# Side-chain swaps in a minibinder against NifX

The starting design is an 86-residue helical minibinder that rests its first two helices and its C-terminal loop against the target, the nitrogen fixation protein NifX from Paenibacillus. All structures and binding outcomes described here are predicted by computation, not measured.

Target sequence: MKIAFTSDDGLTVNAHFGQSLQFAIYKMTRSGAVELLEIRRIPTDSGQDEHGKIAARIAAVEDCALVFLMQIGASAAARVTRKKIMPVKVPGGSSIEGQLRRLQEMLRGTPPLWLAKIFNEEEALEEGEKQNGRAGR

Starting binder sequence: NRREDAEVVYAILKAYMEGDDEEDLREFLREFLPVVKDERNRAIIEKFVAGEITKEEFAENSERIFREIAEAVARRGPLSLLLANQ

Predicted complex (target, then binder):
Amino acid sequence: MKIAFTSDDGLTVNAHFGQSLQFAIYKMTRSGAVELLEIRRIPTDSGQDEHGKIAARIAAVEDCALVFLMQIGASAAARVTRKKIMPVKVPGGSSIEGQLRRLQEMLRGTPPLWLAKIFNEEEALEEGEKQNGRAGR
Amino acid sequence: NRREDAEVVYAILKAYMEGDDEEDLREFLREFLPVVKDERNRAIIEKFVAGEITKEEFAENSERIFREIAEAVARRGPLSLLLANQ
Repeated sequence: MKIAFTSDDGLTVNAHFGQSLQFAIYKMTRSGAVELLEIRRIPTDSGQDEHGKIAARIAAVEDCALVFLMQIGASAAARVTRKKIMPVKVPGGSSIEGQLRRLQEMLRGTPPLWLAKIFNEEEALEEGEKQNGRAGR
Repeated sequence: NRREDAEVVYAILKAYMEGDDEEDLREFLREFLPVVKDERNRAIIEKFVAGEITKEEFAENSERIFREIAEAVARRGPLSLLLANQ
């Protein structure tokens, strides 16, 4: 699964979702293996309204299952939820490494249903794509 | 603050209600069932989660139910419940 961190410093969760300058994108496997994929920077556009600022940030995390943030507004939370992205609020200044370790610990035990479902749905999509690819060639 | 967190939780619940994956809504409601104290609201959630009533039948009470959940979560602390529900 891909995990976005709302992080202007690339080390901590320190920004409001609608105001972040960038996102740190990590990949985590069911086994708990972790890789930093990229830093996705948000272009500055002082001419955008609140809706356009939120849309730009939703687009930046559209392929992620989780987005870690310090704060999010109710409208933005509804919009990311419709995209099947789970917003996760943590205290401002919480370390990215600390959040990754918490997720890894959940995966070592019996993961909560919401976390297991993310991986189960990803595996089901991959299986369907293999079958469609074989059938549709 | 608690009011803002309740508004966020309520908006998330409404987004699940408006979505096309009914099983997502059921799973989300299972996570929140322990915070629901109103016996009528709890019974309606339990029936919906068990598939005994339709989403349309659940919707007749959803606003009241979502308000109770949002207020209960605001008292206990906000979205961190989504990760800590073990």

On binder helix 1, V8, A11, I12, A15 and Y16 cover a patch formed by target I72, A74, A77, A78, T81 and P87. At either end, binder D5 and E18 form salt bridges with target K89 and R82, respectively. On helix 2, D24 and E27 pair with target K117, while in the C-terminal loop L83 lies against target F68, V88, M106 and W114. Each step makes one or two swaps in the binder, starting from the running best.

1. The predicted outcome of I12→T is a less stable complex with the target. Binder I12, on helix 1, sits against target A77 and P87, and with threonine there the binder cannot be placed reliably. A smaller, more polar side chain probably covers this nonpolar patch poorly. The starting design remains the running best.

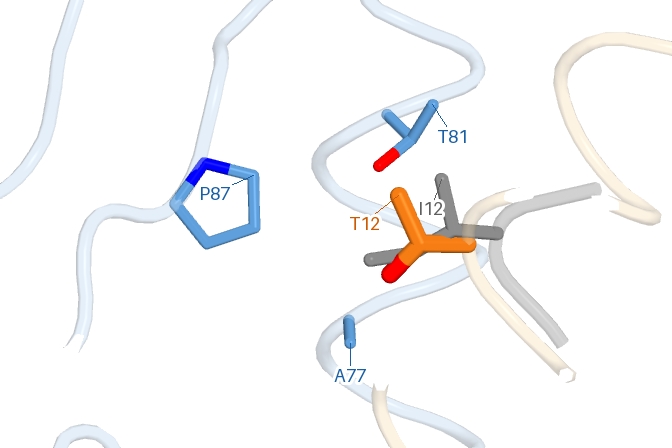
Binder I12→T beside target A77, T81 and P87, with the old side chain in gray, the new one in orange and target residues in blue. Only one of the repeated predictions is pictured each time, with dashes for its possible hydrogen bonds; the discussion ignores those that don't recur across predictions.

2. With A15→I and P78→Q, the variant's predicted affinity for the target falls sharply. Binder A15 fits against target A78 and T81, whereas binder P78 only grazes target K89. The variant has no dependable bound arrangement. Crowding by isoleucine where helix 1 runs close to the target is a plausible cause, although the two swaps are not separated. Neither is kept.

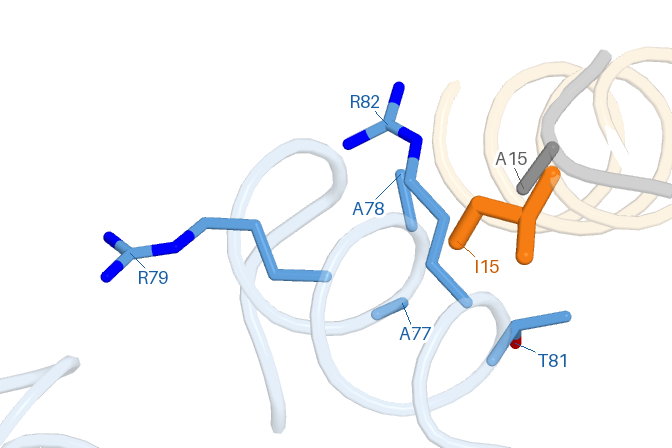
Binder A15→I near target A77, A78, R79, T81 and R82, with the variant laid onto the earlier design's pose.

3. The computed affinity of the V8→A variant, set against the running best, comes out far behind. Binder V8 contacts target I72 and A74, and the alanine variant settles into no clear position on the target. Losing valine's two methyl groups likely leaves this hydrophobic contact underfilled. V8 stays.

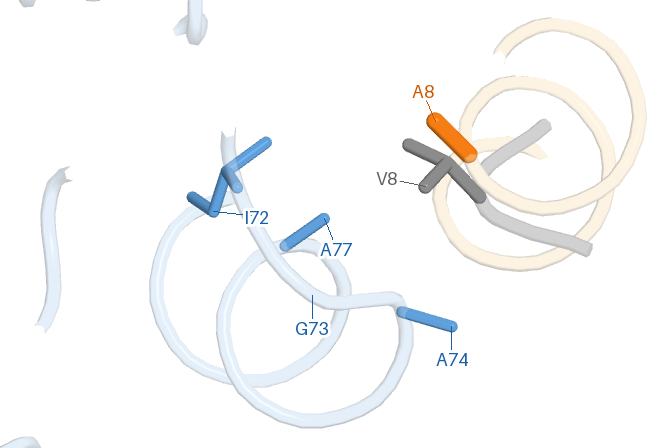
Binder V8→A with target I72, G73, A74 and A77.

4. Introducing E23→A is expected to leave binding to the target essentially intact. Binder E23, on helix 2, only brushes target K117, and alanine makes no lasting contact. Elsewhere, binder L83 loses touch with target F68. The glutamate seems peripheral, but removing it brings no gain, so the running best is unchanged.

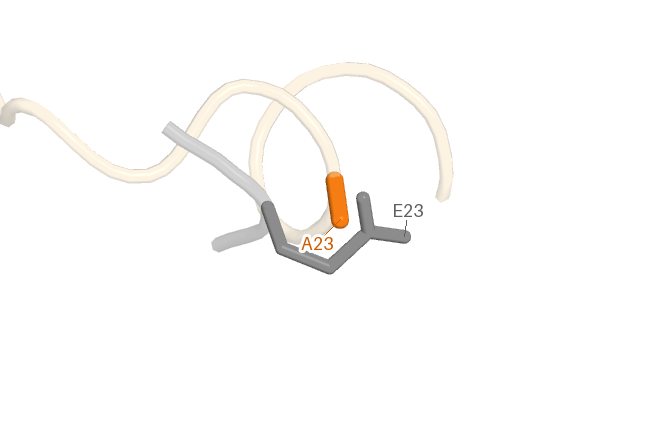
Binder E23→A, with no target residue near enough to be drawn.

5. Taken on its own, E27→D appears to favor binding in the model. Binder E27, on helix 2, both lies along target K117 and forms a salt bridge with it; aspartate retains only the salt bridge. The shorter acid may offer the same charge with less flexibility to lose, though the contacts alone do not explain the gain. D27 enters the running best.

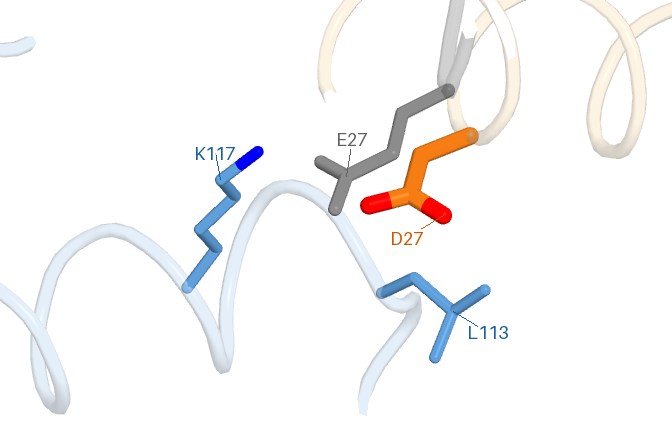
Binder E27→D with target L113 and K117.

6. When introduced into this binder, A15→L and E31→D are predicted to impair binding severely. Beforehand, binder A15 sits against target A78 and T81, and binder E31 just reaches target L113; afterward, no trustworthy pose emerges. As in step 2, a bulky residue at position 15 accompanies a large loss, which suggests crowding without isolating it. Both swaps are dropped.

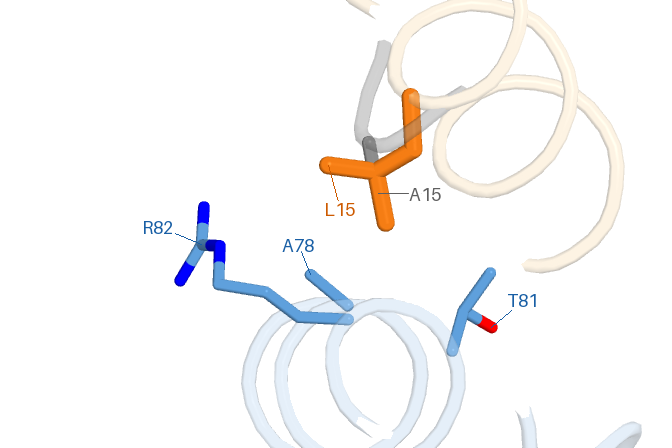
Binder A15→L with target A78, T81 and R82.

7. The modelled outcome of S80→E with L83→V is a complex about as stable as before. In the C-terminal loop, S80 only skims target K89, whereas E80 makes a backbone-to-backbone hydrogen bond with it and a salt bridge with target R102. Position 83 trades target V88 and M106 for W114. Binder D21 also pairs with target K84, and binder E31 meets target W114. The new contacts bring no net advantage, and neither swap is kept.

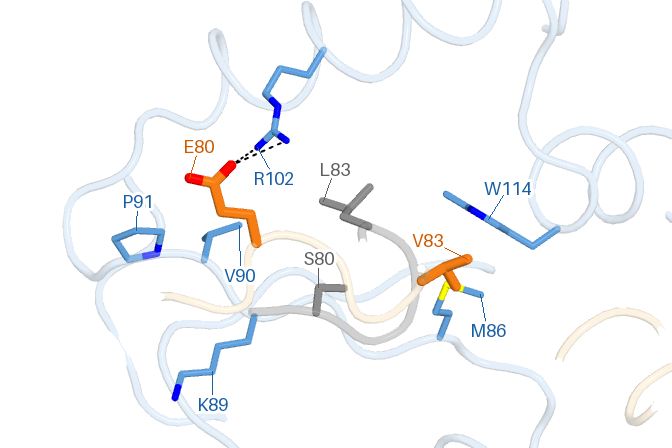
Binder L83→V and S80→E near target M86, K89, R102 and W114, with the old binder laid onto the new pose.

8. With G19→R and Q86→Y, the variant's predicted affinity for the target increases. Binder G19, just past helix 1, has no persistent contact, but arginine hydrogen-bonds to the backbone of target T81 and lies against target R82 and K84, despite the latter's like charge. At the C terminus, Q86 grazes target R102, while tyrosine rests on target R102 and M106. Binder D24 loses its salt bridge to target K84. Either swap could supply the gain, and both are carried forward.

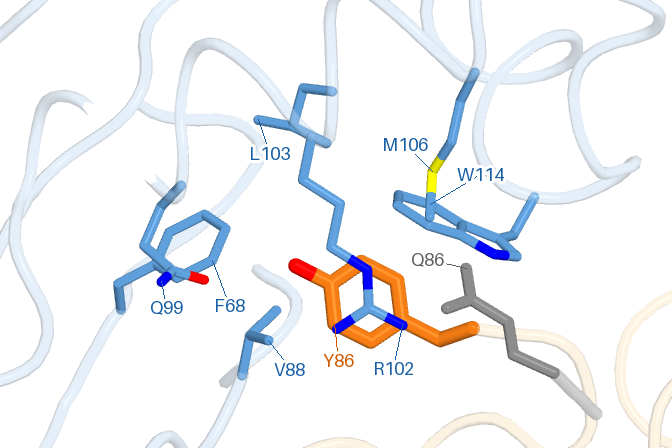
Binder Q86→Y among target residues including R102, M106 and W114, with the old binder laid onto the new pose.

9. The computed affinity of the Y86→Q variant, set against the running best, comes out about even. Restoring glutamine gives up the tyrosine's contacts with target R102 and M106 and adds nothing steady in return. Because this costs so little, G19→R is the likelier source of the gain in step 8. The running best retains Y86.

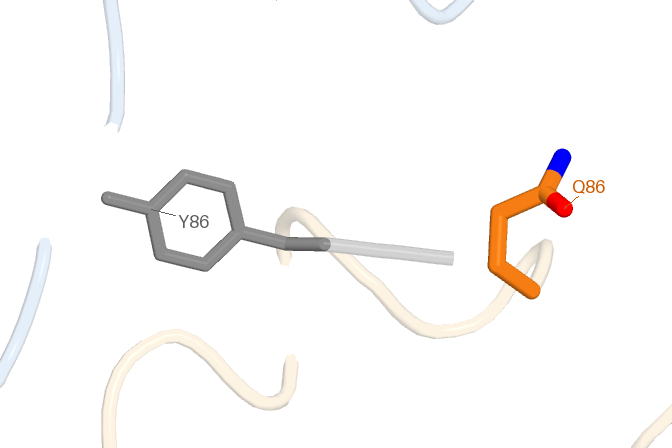
Binder Y86→Q, with the old binder laid onto the new pose and no target residue near enough to be drawn.

10. Introducing E18→D and D27→E is expected to leave binding much as it is. Both binder positions keep their salt bridges, 18 with target R82 and 27 with target K117, although 27 no longer leans on target L113. Binder D21 gains a bridge to target K117, and binder R19 loses contact with target R82. Undoing step 5 shows no clear cost here, perhaps because other changes offset it. Neither swap is kept.

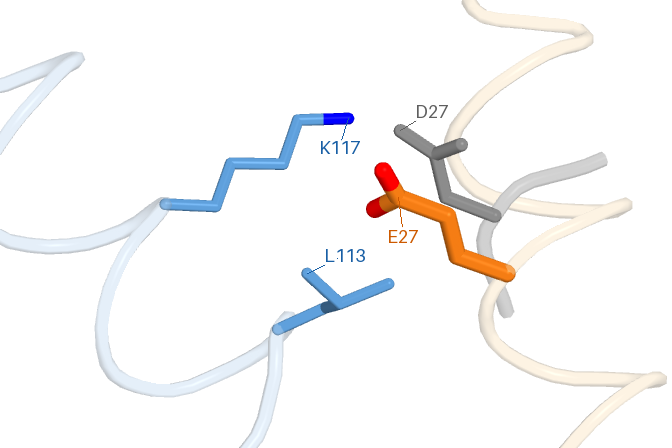
Binder D27→E with target L113 and K117.

11. Taken together, A15→T and L82→A appear binding-neutral in the model. Position 15 shifts from target A78 and T81 to T81 and R82, while binder R19 parts from target R82. Binder L82 is only marginally in touch with target P87 and V88; alanine meets target M86 and hydrogen-bonds through its backbone to target W114. Position 15 seems to have room for threonine, which is smaller than isoleucine or leucine. The running best is unchanged.

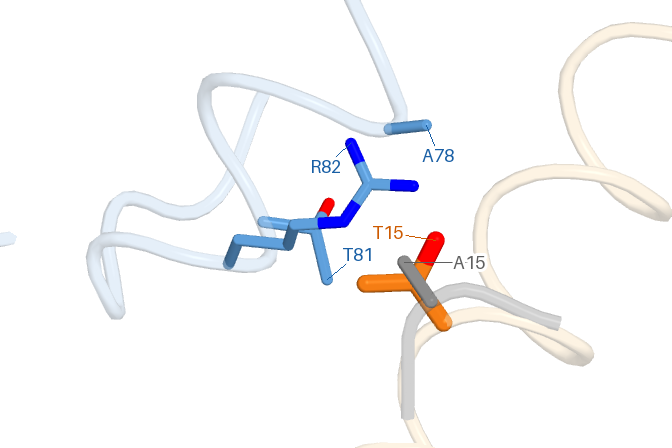
Binder A15→T with target A78, T81 and R82.

12. When introduced into this binder, E31→D improves predicted binding. On helix 2, E31 simply rests on target L113. Aspartate nestles against target P112 and L113 and hydrogen-bonds to the backbone of target L113 and W114. Backbone NH groups at the start of a helix often lack partners, and the shorter acid probably has the reach to cap them. Elsewhere, binder Y16 and F28 gain target M86 and binder D5 settles against target K89, while binder V8, I12 and R19 lose target A74, A77 and R82, respectively. D31 is carried forward, and the result further implicates A15→L in step 6.

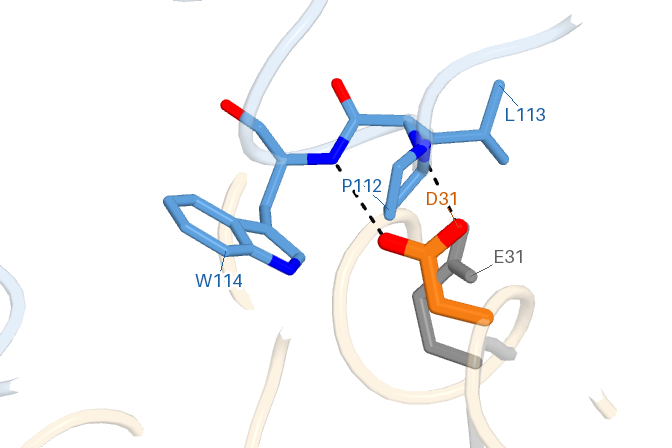
Binder E31→D with target P112, L113 and W114.

13. The predicted outcome of D31→I is a destabilized complex. Isoleucine touches target W114, but its side chain cannot make the aspartate's hydrogen bonds to the backbone of target L113 and W114. Binder Y16 and F28 lose target M86, and F28 also loses target W114, though binder I12 regains target A77. Nonpolar contact seems a poor substitute for the helix cap, and D31 stays.

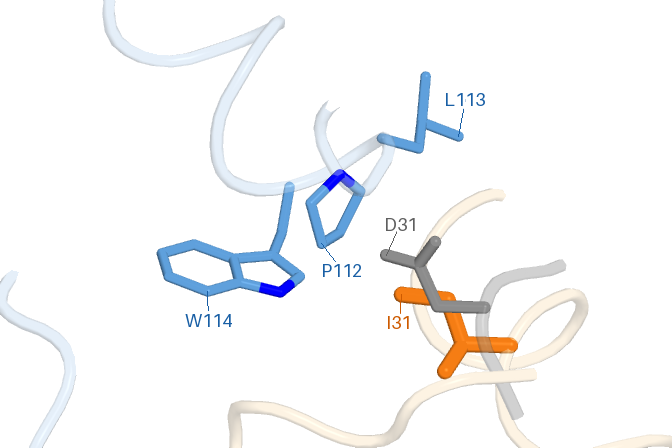
Binder D31→I with target P112, L113 and W114.

14. With I12→T and R76→K, the variant's predicted affinity drops steeply. Binder position 12 exchanges target P87 for T81, while position 76, on helix 4, has no regular target contact as either residue. Binder Y16 and F28 lose target M86 and W114, respectively, and binder L83 loses a backbone hydrogen bond to target R102. Given step 1, the threonine is probably the main cause. Both swaps are discarded.

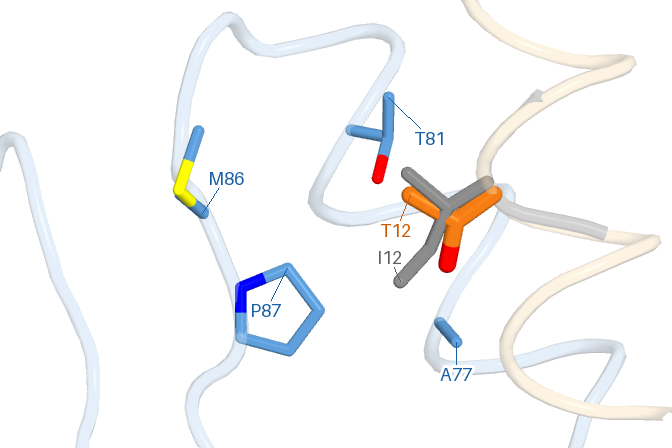
Binder I12→T with target A77, T81, M86 and P87.

15. The computed affinity of the variant carrying E7→M and D27→K comes out far behind that of the running best. Binder position 7 only skims target A74 in either form. At position 27, lysine lies against target L113 and K117 but forfeits the salt bridge. The same Y16, F28 and L83 contacts disappear as in step 14, while binder I12 and R19 regain target A77 and R82. Positive charge beside target K117 is the likely problem, though it is not tested alone. Neither swap is kept.

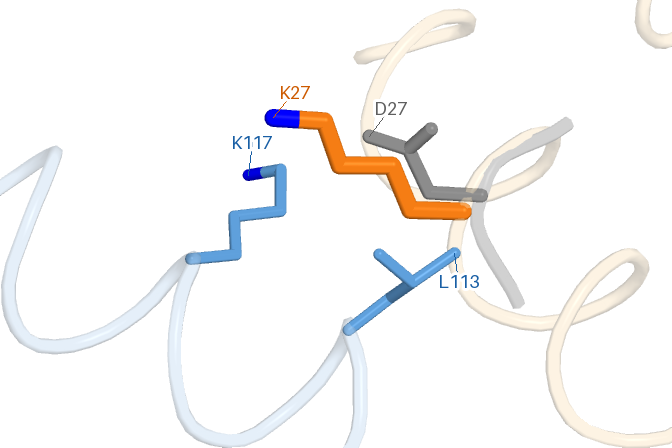
Binder D27→K with target L113 and K117.

16. Introducing A84→W is expected to leave binding roughly intact. Binder A84, in the C-terminal loop, just reaches target R102, and tryptophan finds no stable partner. Neighboring L83 loses its backbone hydrogen bond to target R102 at no evident cost. Added bulk seems to offer little here, and A84 stays.

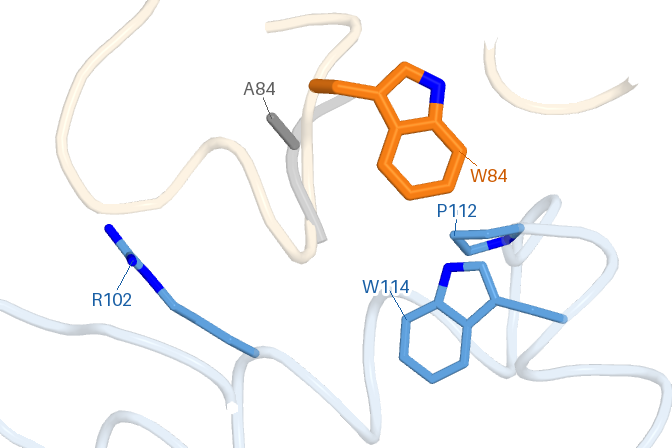
Binder A84→W with target R102, P112 and W114.

17. Taken together, F28→L and Y86→Q appear to favor binding in the model. On helix 2, F28 contacts target M86 and W114, and leucine keeps only W114. Binder position 86 has no sustained contact before or after, and binder D27 loses its salt bridge to target K117. The contacts do not explain the gain. The even result of step 9 hints that leucine is responsible, although that comparison uses a different background. Both swaps are carried forward.

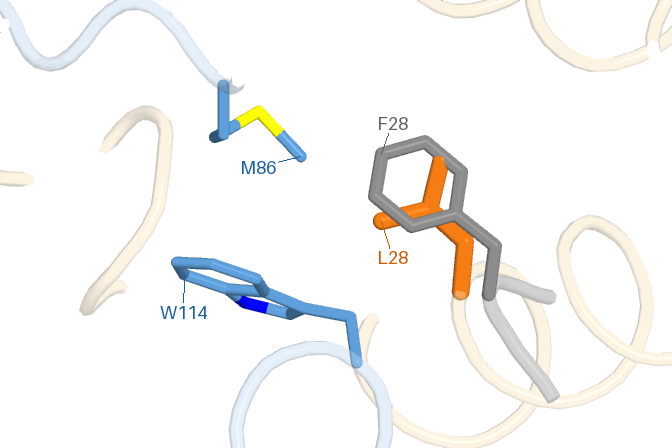
Binder F28→L with target M86 and W114.

18. When introduced into this binder, D5→A and D31→E are predicted to impair binding greatly. Alanine removes both the close contact and the salt bridge between helix 1 and target K89. Glutamate at position 31 only grazes target P112 and L113, without the aspartate's hydrogen bonds to the target backbone. Binder Y16 and L28 lose target M86 and W114, respectively, while binder I12 regains target A77. Step 12 suggests that D31→E contributes, but the share due to D5→A is unknown. Neither swap is kept.

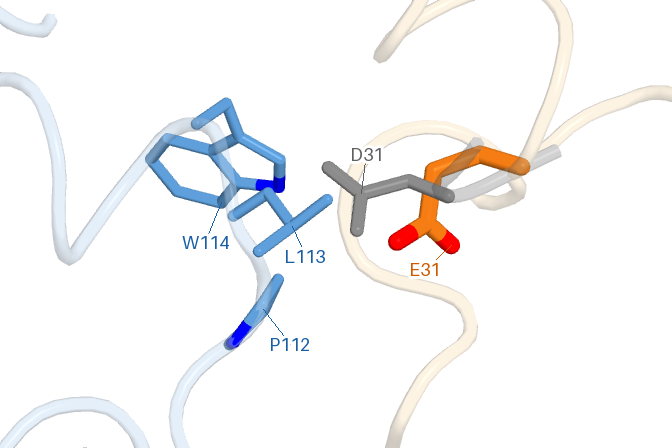
Binder D31→E with target P112, L113 and W114.

The best design overall is that of step 17, which is predicted to bind far better than the starting design. It carries G19→R, E27→D, F28→L and E31→D, with position 86 back at glutamine.

Final binder sequence: NRREDAEVVYAILKAYMERDDEEDLRDLLRDFLPVVKDERNRAIIEKFVAGEITKEEFAENSERIFREIAEAVARRGPLSLLLANQ

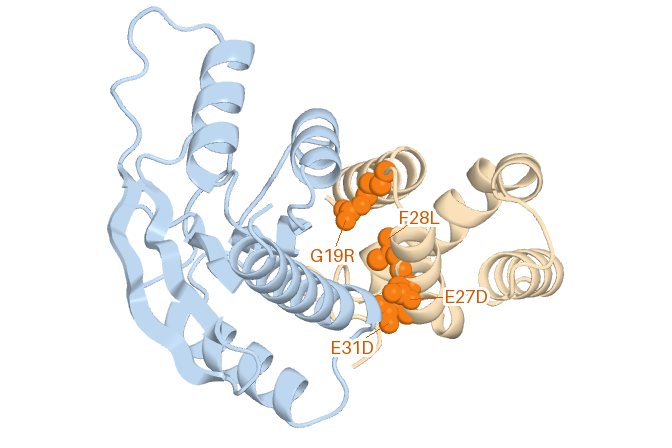
The whole final complex, with the target in pale blue, the binder in pale orange and the side chains that differ from the start as orange spheres.

Against NifX, the predictions favor a closely fitted nonpolar face on binder helix 1, with V8 against target I72 and I12 against target P87. Alanine at 8 and threonine at 12 are each disfavored. Position 15, facing target A78 and T81, appears to need a small side chain: alanine or threonine is accommodated, whereas the variants with isoleucine or leucine fall far behind. Acids at binder 5 and 18 pair with target K89 and R82, although their separate contributions are untested, and arginine is favored at 19, where it reaches the backbone of target T81.

On helix 2, the predictions favor short acids. The clearest case is binder D31, which hydrogen-bonds to the backbone of target L113 and W114 and outperforms both glutamate and isoleucine. Aspartate also suits position 27, near target L113 and K117, where positive charge is probably best avoided, and leucine at 28 provides nonpolar contact with target W114. The swaps tried in the C-terminal loop show no clear benefit, even when they add contacts. Predicted binding seems to depend chiefly on side chains of suitable length and polarity along the first two helices and the loop between them.